# A nanobody against a transposase zinc-ribbon protein

The starting design was a 122-residue nanobody, placed against a mostly helical surface of a transposase zinc-ribbon domain-containing protein from Bacteroidota. All structures and outcomes here came from computation, and none was measured. Numbering is sequential along each chain rather than by an antibody scheme.

Target sequence: MDEIFKIFKDIDLEAIRGMFPREEDCLKFLAQQKWKDGFVCRKCGHRNYCEGRMPSSRRCTRCKHEESAKAHTIFHHCRLPLPEAFALASVICRNPGISSYELARNLNLRQMTCWKLRKKIEECQQLLEKTEL

Starting nanobody: QVQLQESGGGLVQAGGSLRLSCAKSGRTVKIYLMGWFRQAPGKEREFVAAILSNGLYSNYADSVKGRFTILRDKGMNTAYLQMNSLEPEDTAVYYCAANSTGSLEEEGFDFWGQGTQVTVSS

Backbone model:
């Protein structure tokens, strides 16, 4: 997750939209970032996988538990289409002081939607700071 | 204003390896992606691989996954394509490309090298 925030901070919104125009592009990115150090099954700890049924998902070869690319990321349970969620995350990461009202206005989104994602990003960043100190 | 120069092409036996380099020169345009396309005789140019300027995300065509690795140096002035387990079907002119749009589509790449020939003998 730490590198996801670096990418969203370093790359401007227009380029983020160009990189991630479709949900499949977003899922491929999330899978690469989440599993960059290898796959570990959350149910049984096994490290071997095959492709799951959904795009960029992984299925444990031992217990058959399938994990989506989106699971255990800040986008889990996000109701926005992933390209829009990526755009919102980009603006939040580039503008840490921005209000949920200004986010909603700039991106033509509901204020509560912006607030929920910002809260998830903030919570995730706090956890990363504790583990990387 | 951005100029790209490929090097490292040549003739290699099937199963061999080559490493292509692409040096970026010129200034001022922010580059988000550097990558490689290839064109075999009589075929359309196709995407091979691209890497984000900060090195934290890379993308590969399905046909080269696991065999090719895209790398960069700091500052994104040079990109490398390490090509392992080469097959005769990899024979093509390889073009370095770069863009400021983030798109992986060929038309999204604004800057192109002149190409370097890679020939894989059976």
């Amino acid at each position: 997750m730490d590198e996801i925030f670096k990418i969203f901070k370093d790359i401007d919104l227009e380029a983020i939209r160009g990189m991630f125009p479709r949900e499949e592009d977003c899922l491929k990115f999330l899978a690469q970032q989440k599993w960059k150090d290898g796959f570990v099954c959350r149910k049984c700890g096994h490290r071997n996988y095959c492709e799951g049924r959904m795009p960029s998902s992984r299925r444990c070869t031992r217990c058959k538990h399938e994990e989506s690319a989106k699971a255990h990321t800040i986008f889990h349970h996000c109701r926005l289409p992933l390209p829009e969620a990526f755009a919102l995350a980009s603006v939040i990461c580039r503008n840490p002081g921005i209000s949920s009202y200004e986010l909603a206005r700039n991106l033509n989104l509901r204020q509560m939607t912006c607030w929920k994602l910002r809260k998830k990003i903030e919570e995730c960043q706090q956890l990363l700071e504790k583990t990387e100190l | 204003q951005v100029q790209l120069q490929e090097s490292g092409g040549g003739l290699v036996q099937a199963g061999g390896s080559l490493r292509l380099s692409c040096a970026k020169s010129g200034r001022t345009v922010k580059i988000y992606l550097m990558g490689w396309f290839r064109q075999a005789p009589g075929k359309e140019r196709e995407f091979v691989a691209a890497i984000l300027s900060n090195g934290l995300y890379s993308n590969y065509a399905d046909s080269v996954k696991g065999r090719f690795t895209i790398l960069r140096d700091k500052g994104m002035n040079t990109a490398y394509l390490q090509m392992n387990s080469l097959e005769p079907e990899d024979t093509a002119v390889y073009y370095c490309a770069a863009n400021s749009t983030g798109s992986l589509e060929e038309e999204g790449f604004d800057f192109w090298g002149q190409g370097t020939q890679v020939t894989v003998s059976s």

CDR2 supplied most of the interface. Its Leu52 rested on the target's Ile7, Ile11 and Met19, its Leu56 on Glu3, Lys6 and Ile7, and its Tyr57 on Met19, Phe29 and Gln32. The backbones of Leu56 and Ser58 hydrogen-bonded to target Gln33 and Gln32, respectively. The nanobody's Asn59 hydrogen-bonded to target Lys28, which also lay near the like charge of framework Lys65. From CDR1, Tyr32 covered the target's Ile11, Asp12 and Ala15 and hydrogen-bonded to Asp12.

Each design was made by mutating the incumbent, the best nanobody so far, and was compared with it.

## CDR2 and the neighbouring loops

The L52I substitution was predicted to enhance affinity. Leucine had touched the target's Ile7, Ile11 and Met19, whereas isoleucine kept only Ile7 and Met19. Elsewhere, the nanobody's Asn54 gained a hydrogen bond to target Asp10, and its Tyr57 left Met19. Branching closer to the backbone may have seated the loop better while keeping this spot hydrophobic. This design became the incumbent.

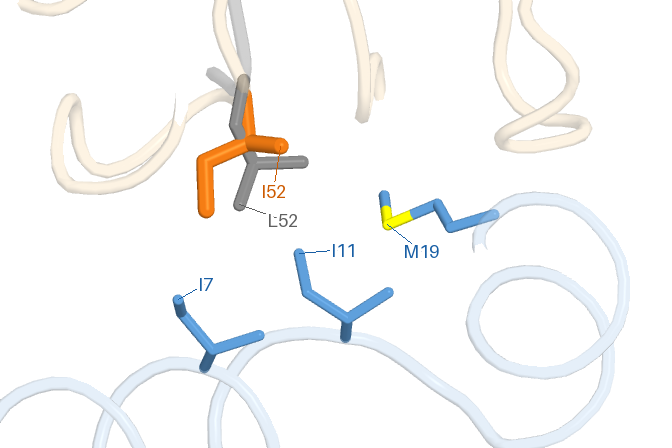
L52I beside Ile7, Ile11 and Met19, with the old side chain in gray, the new one in orange and target residues in blue. Here and below, any dashes link polar atoms that lie close in one sampled model; only those that persist from model to model count as bonds in the text.

Predicted affinity after L33K and S103G stood far below that of the incumbent. Leu33 in CDR1 had made no consistent target contact, and Ser103 in CDR3 had only grazed the target's Gly18. The double mutant could not be placed reliably. A new charge or a looser loop might have been responsible, but the two mutations could not be separated.

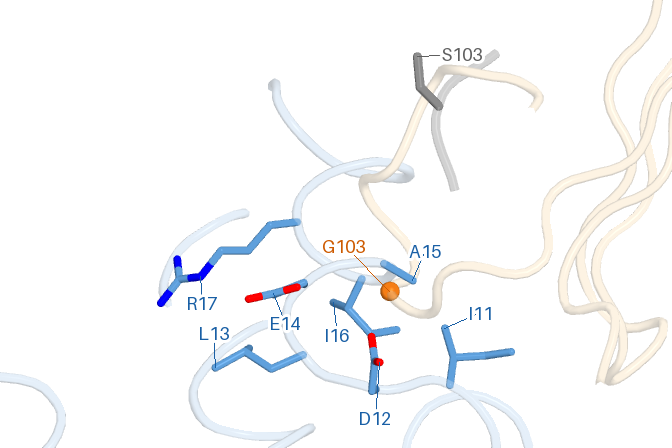
S103G overlaid on the earlier design's pose, with target residues Ile11 through Arg17.

With N59E made, recognition of the target was expected to continue essentially unaltered. Glutamate replaced the asparagine's hydrogen bond to target Lys28 with a salt bridge and some packing. The nanobody's Leu33 also reached target Met19, and its Asn54 settled against Asp10. Salt bridges near solvent often barely repay the cost of shedding water, which may explain the tie. Asn59 stayed.

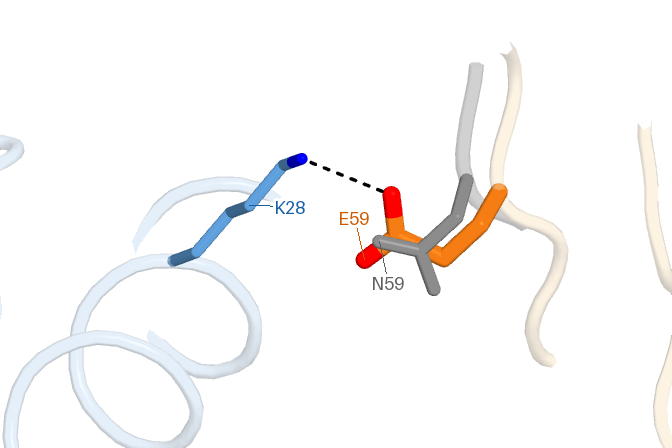
N59E beside the target's Lys28.

In the presence of N54R, modelled binding appeared greatly diminished. Asn54 in CDR2 had hydrogen-bonded to target Asp10, and with arginine no dependable pose emerged. Although arginine complements aspartate in charge, it may have been too long for this spot, or unwelcome near the target's Lys6.

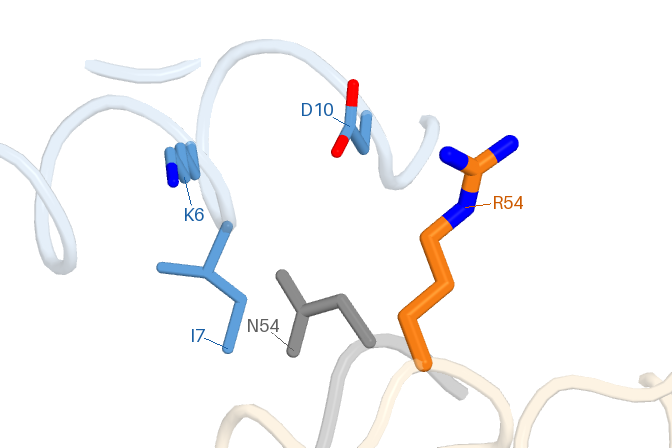
N54R with the target's Lys6, Ile7 and Asp10.

## CDR3 and CDR1 around target Ala15

Incorporating T101L was predicted to reduce affinity sharply. Thr101 in CDR3 had only brushed the target's Glu14, Ala15 and Gly18, yet the leucine design had no reliable placement. Such light contacts did not explain the loss; perhaps the small polar residue supported the loop's shape.

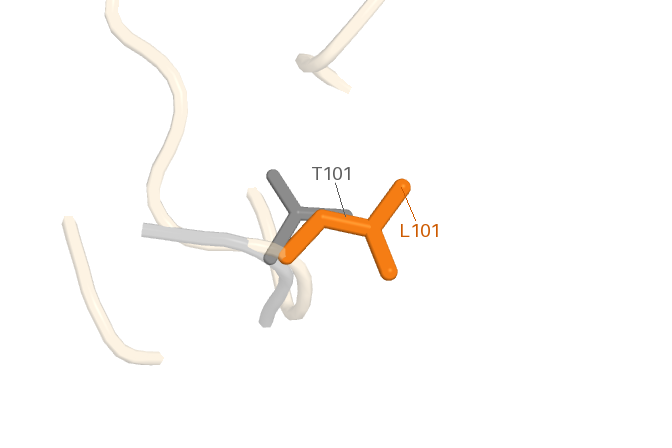
T101L overlaid on the earlier design's pose, with no target residue near enough to draw.

The Y32F change seemed to hurt predicted binding. Tyr32 had hydrogen-bonded to both the side chain and backbone of target Asp12. Phenylalanine, lacking the hydroxyl, lost these bonds and lay against Ile11, Ala15 and Met19. The nanobody's Tyr60 and Gly102 gained backbone hydrogen bonds to target Lys28 and Met19, respectively, while its Leu56 left Glu3. A ring here apparently fitted less well without its polar tip.

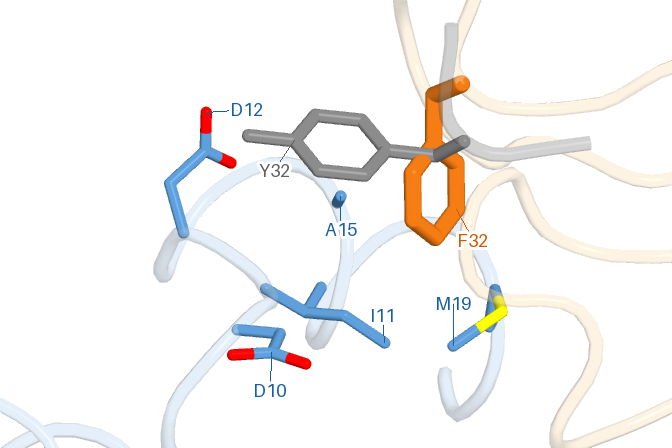
Y32F among the target's Asp10, Ile11, Asp12, Ala15 and Met19.

The S100I substitution greatly reduced computed affinity. Ser100 in CDR3 had scarcely met target Ala15, and the isoleucine design yielded no trustworthy pose. As at position 101, a larger hydrophobic residue may have disturbed the loop, though the contacts gave no direct explanation.

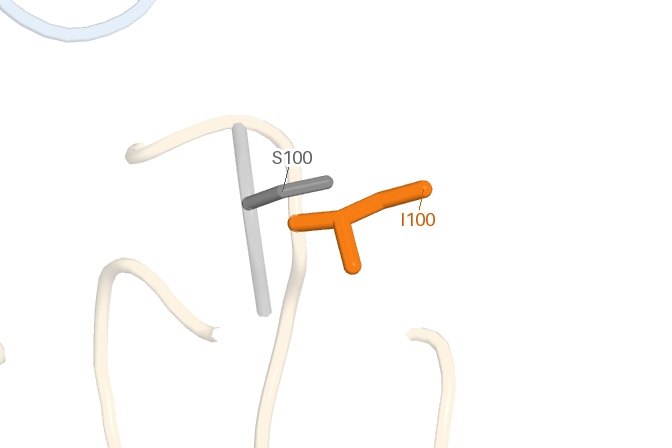
S100I, with no target residue within drawing distance.

## CDR2 along the target's helices

Predicted affinity after Y57W and S58R stood below that of the incumbent. Tyr57 had nestled against the target's Phe20, Phe29 and Gln32; tryptophan kept both phenylalanines but exchanged Gln32 for Met19. Arg58 preserved the backbone hydrogen bond to Gln32. Either the larger ring or the added positive charge near target Lys28 could have been the cost.

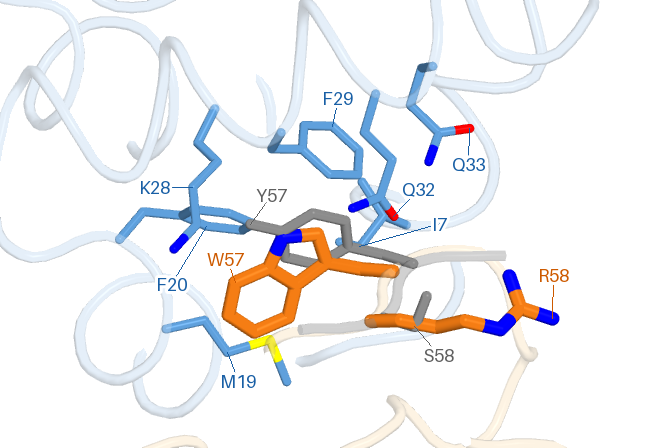
Y57W and S58R with the target's Ile7, Met19, Phe20, Lys28, Phe29, Gln32 and Gln33.

With Y57S made, recognition was expected to deteriorate severely. The ring that had met the target's Phe20, Phe29 and Gln32 was gone, and no convincing pose remained. Serine was presumably too small and polar to cover this aromatic patch, suggesting that Tyr57 was an anchor.

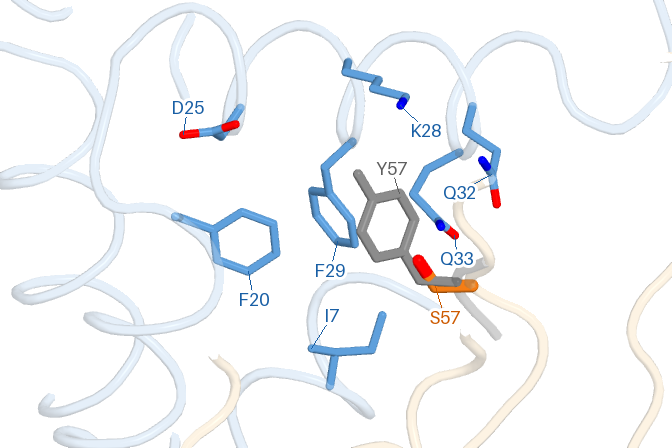
Y57S overlaid on the earlier design's pose, near target residues including Phe20, Phe29 and Gln32.

In the presence of S53M, modelled binding appeared much diminished. Ser53 had lightly touched target Ile11, and methionine found no lasting contact. The nanobody's Gly102 gained a backbone hydrogen bond with target Met19, but its Asn54 and Asn59 lost their bonds to Asp10 and Lys28. The longer side chain probably shifted CDR2.

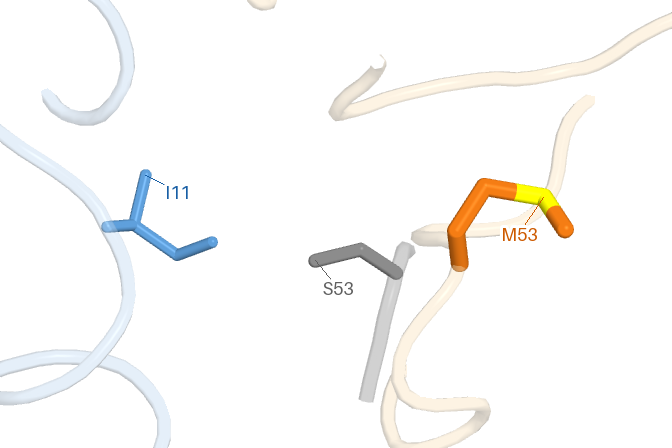
S53M beside the target's Ile11.

## The surface around target Ile11 and Met19

Incorporating Y32T and S58T was predicted to boost affinity. Thr32 touched only target Ala15, giving up the tyrosine's packing on Ile11 and Asp12 and its hydrogen bonds to Asp12. Thr58 kept the backbone bond to Gln32. Meanwhile, the nanobody's Ile52 reached target Ile11, and its Tyr57 regained Met19. Removing the ring may have let CDR2 settle closer, or Thr58 may have steadied it; neither mutation was tested alone. The Asp12 bonds were evidently dispensable in this setting, and this design became the incumbent.

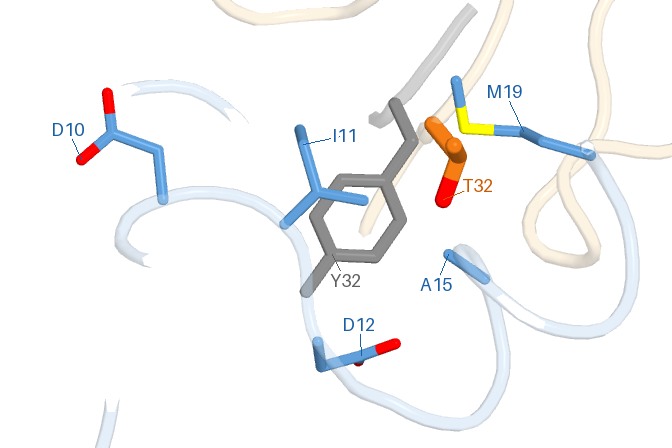
Y32T with the target's Asp10, Ile11, Asp12, Ala15 and Met19.

The I52M change seemed to hurt computed affinity. Methionine met the same target residues as isoleucine, Ile7, Ile11 and Met19, so the contacts did not explain the difference. A compact, less flexible side chain may have suited this patch better, consistent with isoleucine's earlier advantage over leucine.

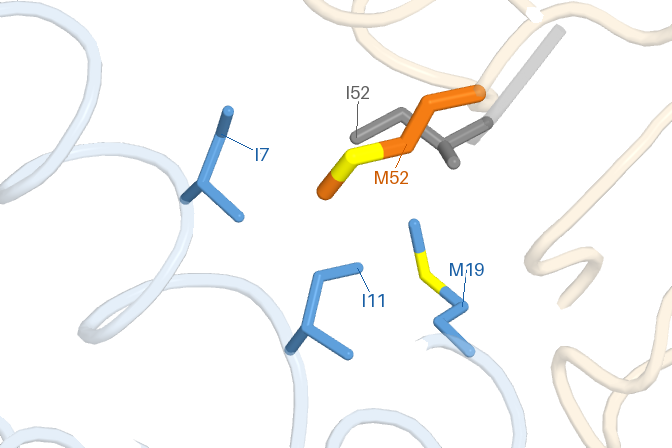
I52M against the target's Ile7, Ile11 and Met19.

The L104W substitution was predicted to enhance affinity. Leu104 in CDR3 had made no regular contact with the target. Tryptophan lay against target Met19 and hydrogen-bonded to its backbone, while the nanobody's Tyr57 withdrew from that residue. The indole probably helped by offering both a broad nonpolar face and a hydrogen-bond donor. Trp104 was carried forward in the new incumbent.

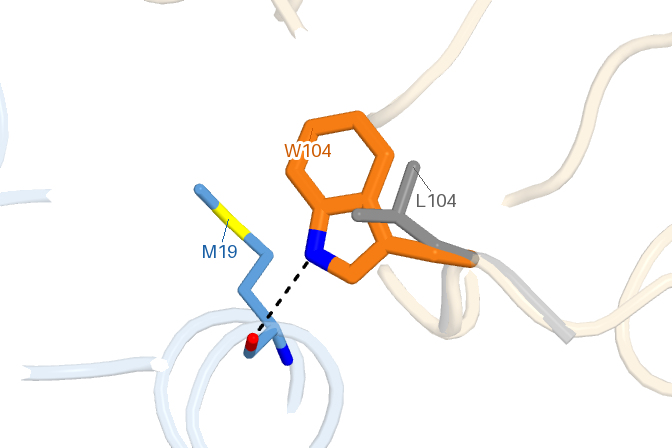
L104W beside the target's Met19.

Predicted affinity after T32Y and I52L stood below that of the incumbent. These reversions restored the tyrosine's packing on target Ile11 and Asp12 and its hydrogen bonds to Asp12, while Leu52 touched the same three residues as isoleucine. However, the nanobody's Asn54 lost both its packing and its hydrogen bond with target Asp10. That bond had first appeared with L52I, suggesting a link, although neither reversion could be blamed alone.

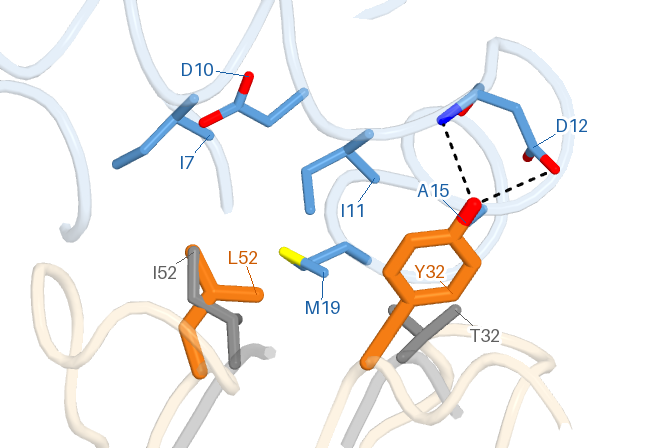
T32Y and I52L with the target's Ile7, Asp10, Ile11, Asp12, Ala15 and Met19.

With S103N made, recognition was expected to remain about the same. Asparagine, like serine, only skimmed target Gly18, so this peripheral CDR3 position apparently tolerated either small polar residue. Ser103 was retained.

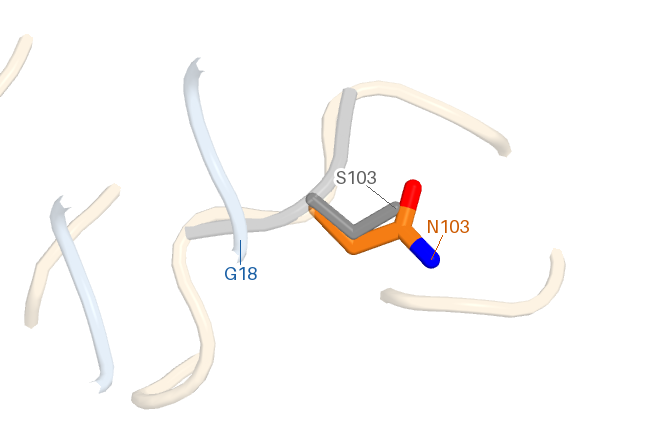
S103N near the target's Gly18.

## What the target wants from a binder

The best design carried Y32T, L52I, S58T and L104W. Its predicted binding was far better than that of the start, and its interface was modelled with confidence.

Final nanobody: QVQLQESGGGLVQAGGSLRLSCAKSGRTVKITLMGWFRQAPGKEREFVAAIISNGLYTNYADSVKGRFTILRDKGMNTAYLQMNSLEPEDTAVYYCAANSTGSWEEEGFDFWGQGTQVTVSS

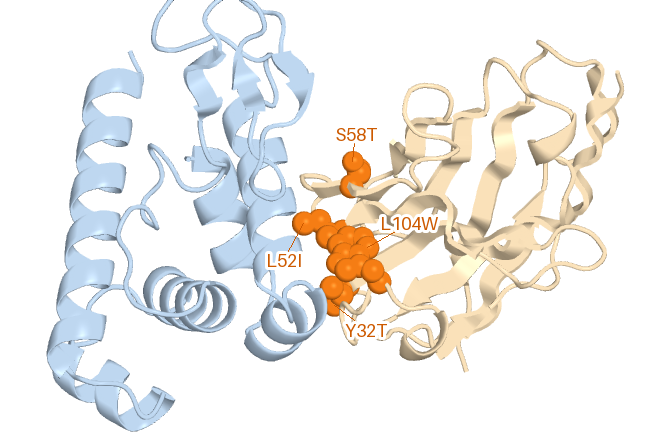
The final complex, with the target in pale blue, the nanobody in pale orange and side chains that differ from the start as orange spheres.

The predictions favored covering the target's hydrophobic surface with well-matched shapes: isoleucine at nanobody position 52 against Ile7, Ile11 and Met19, tyrosine at 57 against Phe20 and Phe29, and tryptophan at 104 against Met19. Leu56, never mutated, covered target Glu3, Lys6 and Ile7.

Around this core, they favored Asn54 hydrogen-bonding to target Asp10, and the threonine pair at 32 and 58, with the backbones of 56 and 58 bonded to target Gln33 and Gln32. The nanobody's Lys30 formed a salt bridge with target Asp12 while lying near the like charge of Arg94, but its contribution went untested. A salt bridge from position 59 brought no predicted gain.

The predictions argued against larger hydrophobic residues at 53, 100 and 101, where small polar ones fared far better. They also disfavored arginine at 54, methionine at 52, phenylalanine at 32 and, at 57, giving up the aromatic ring.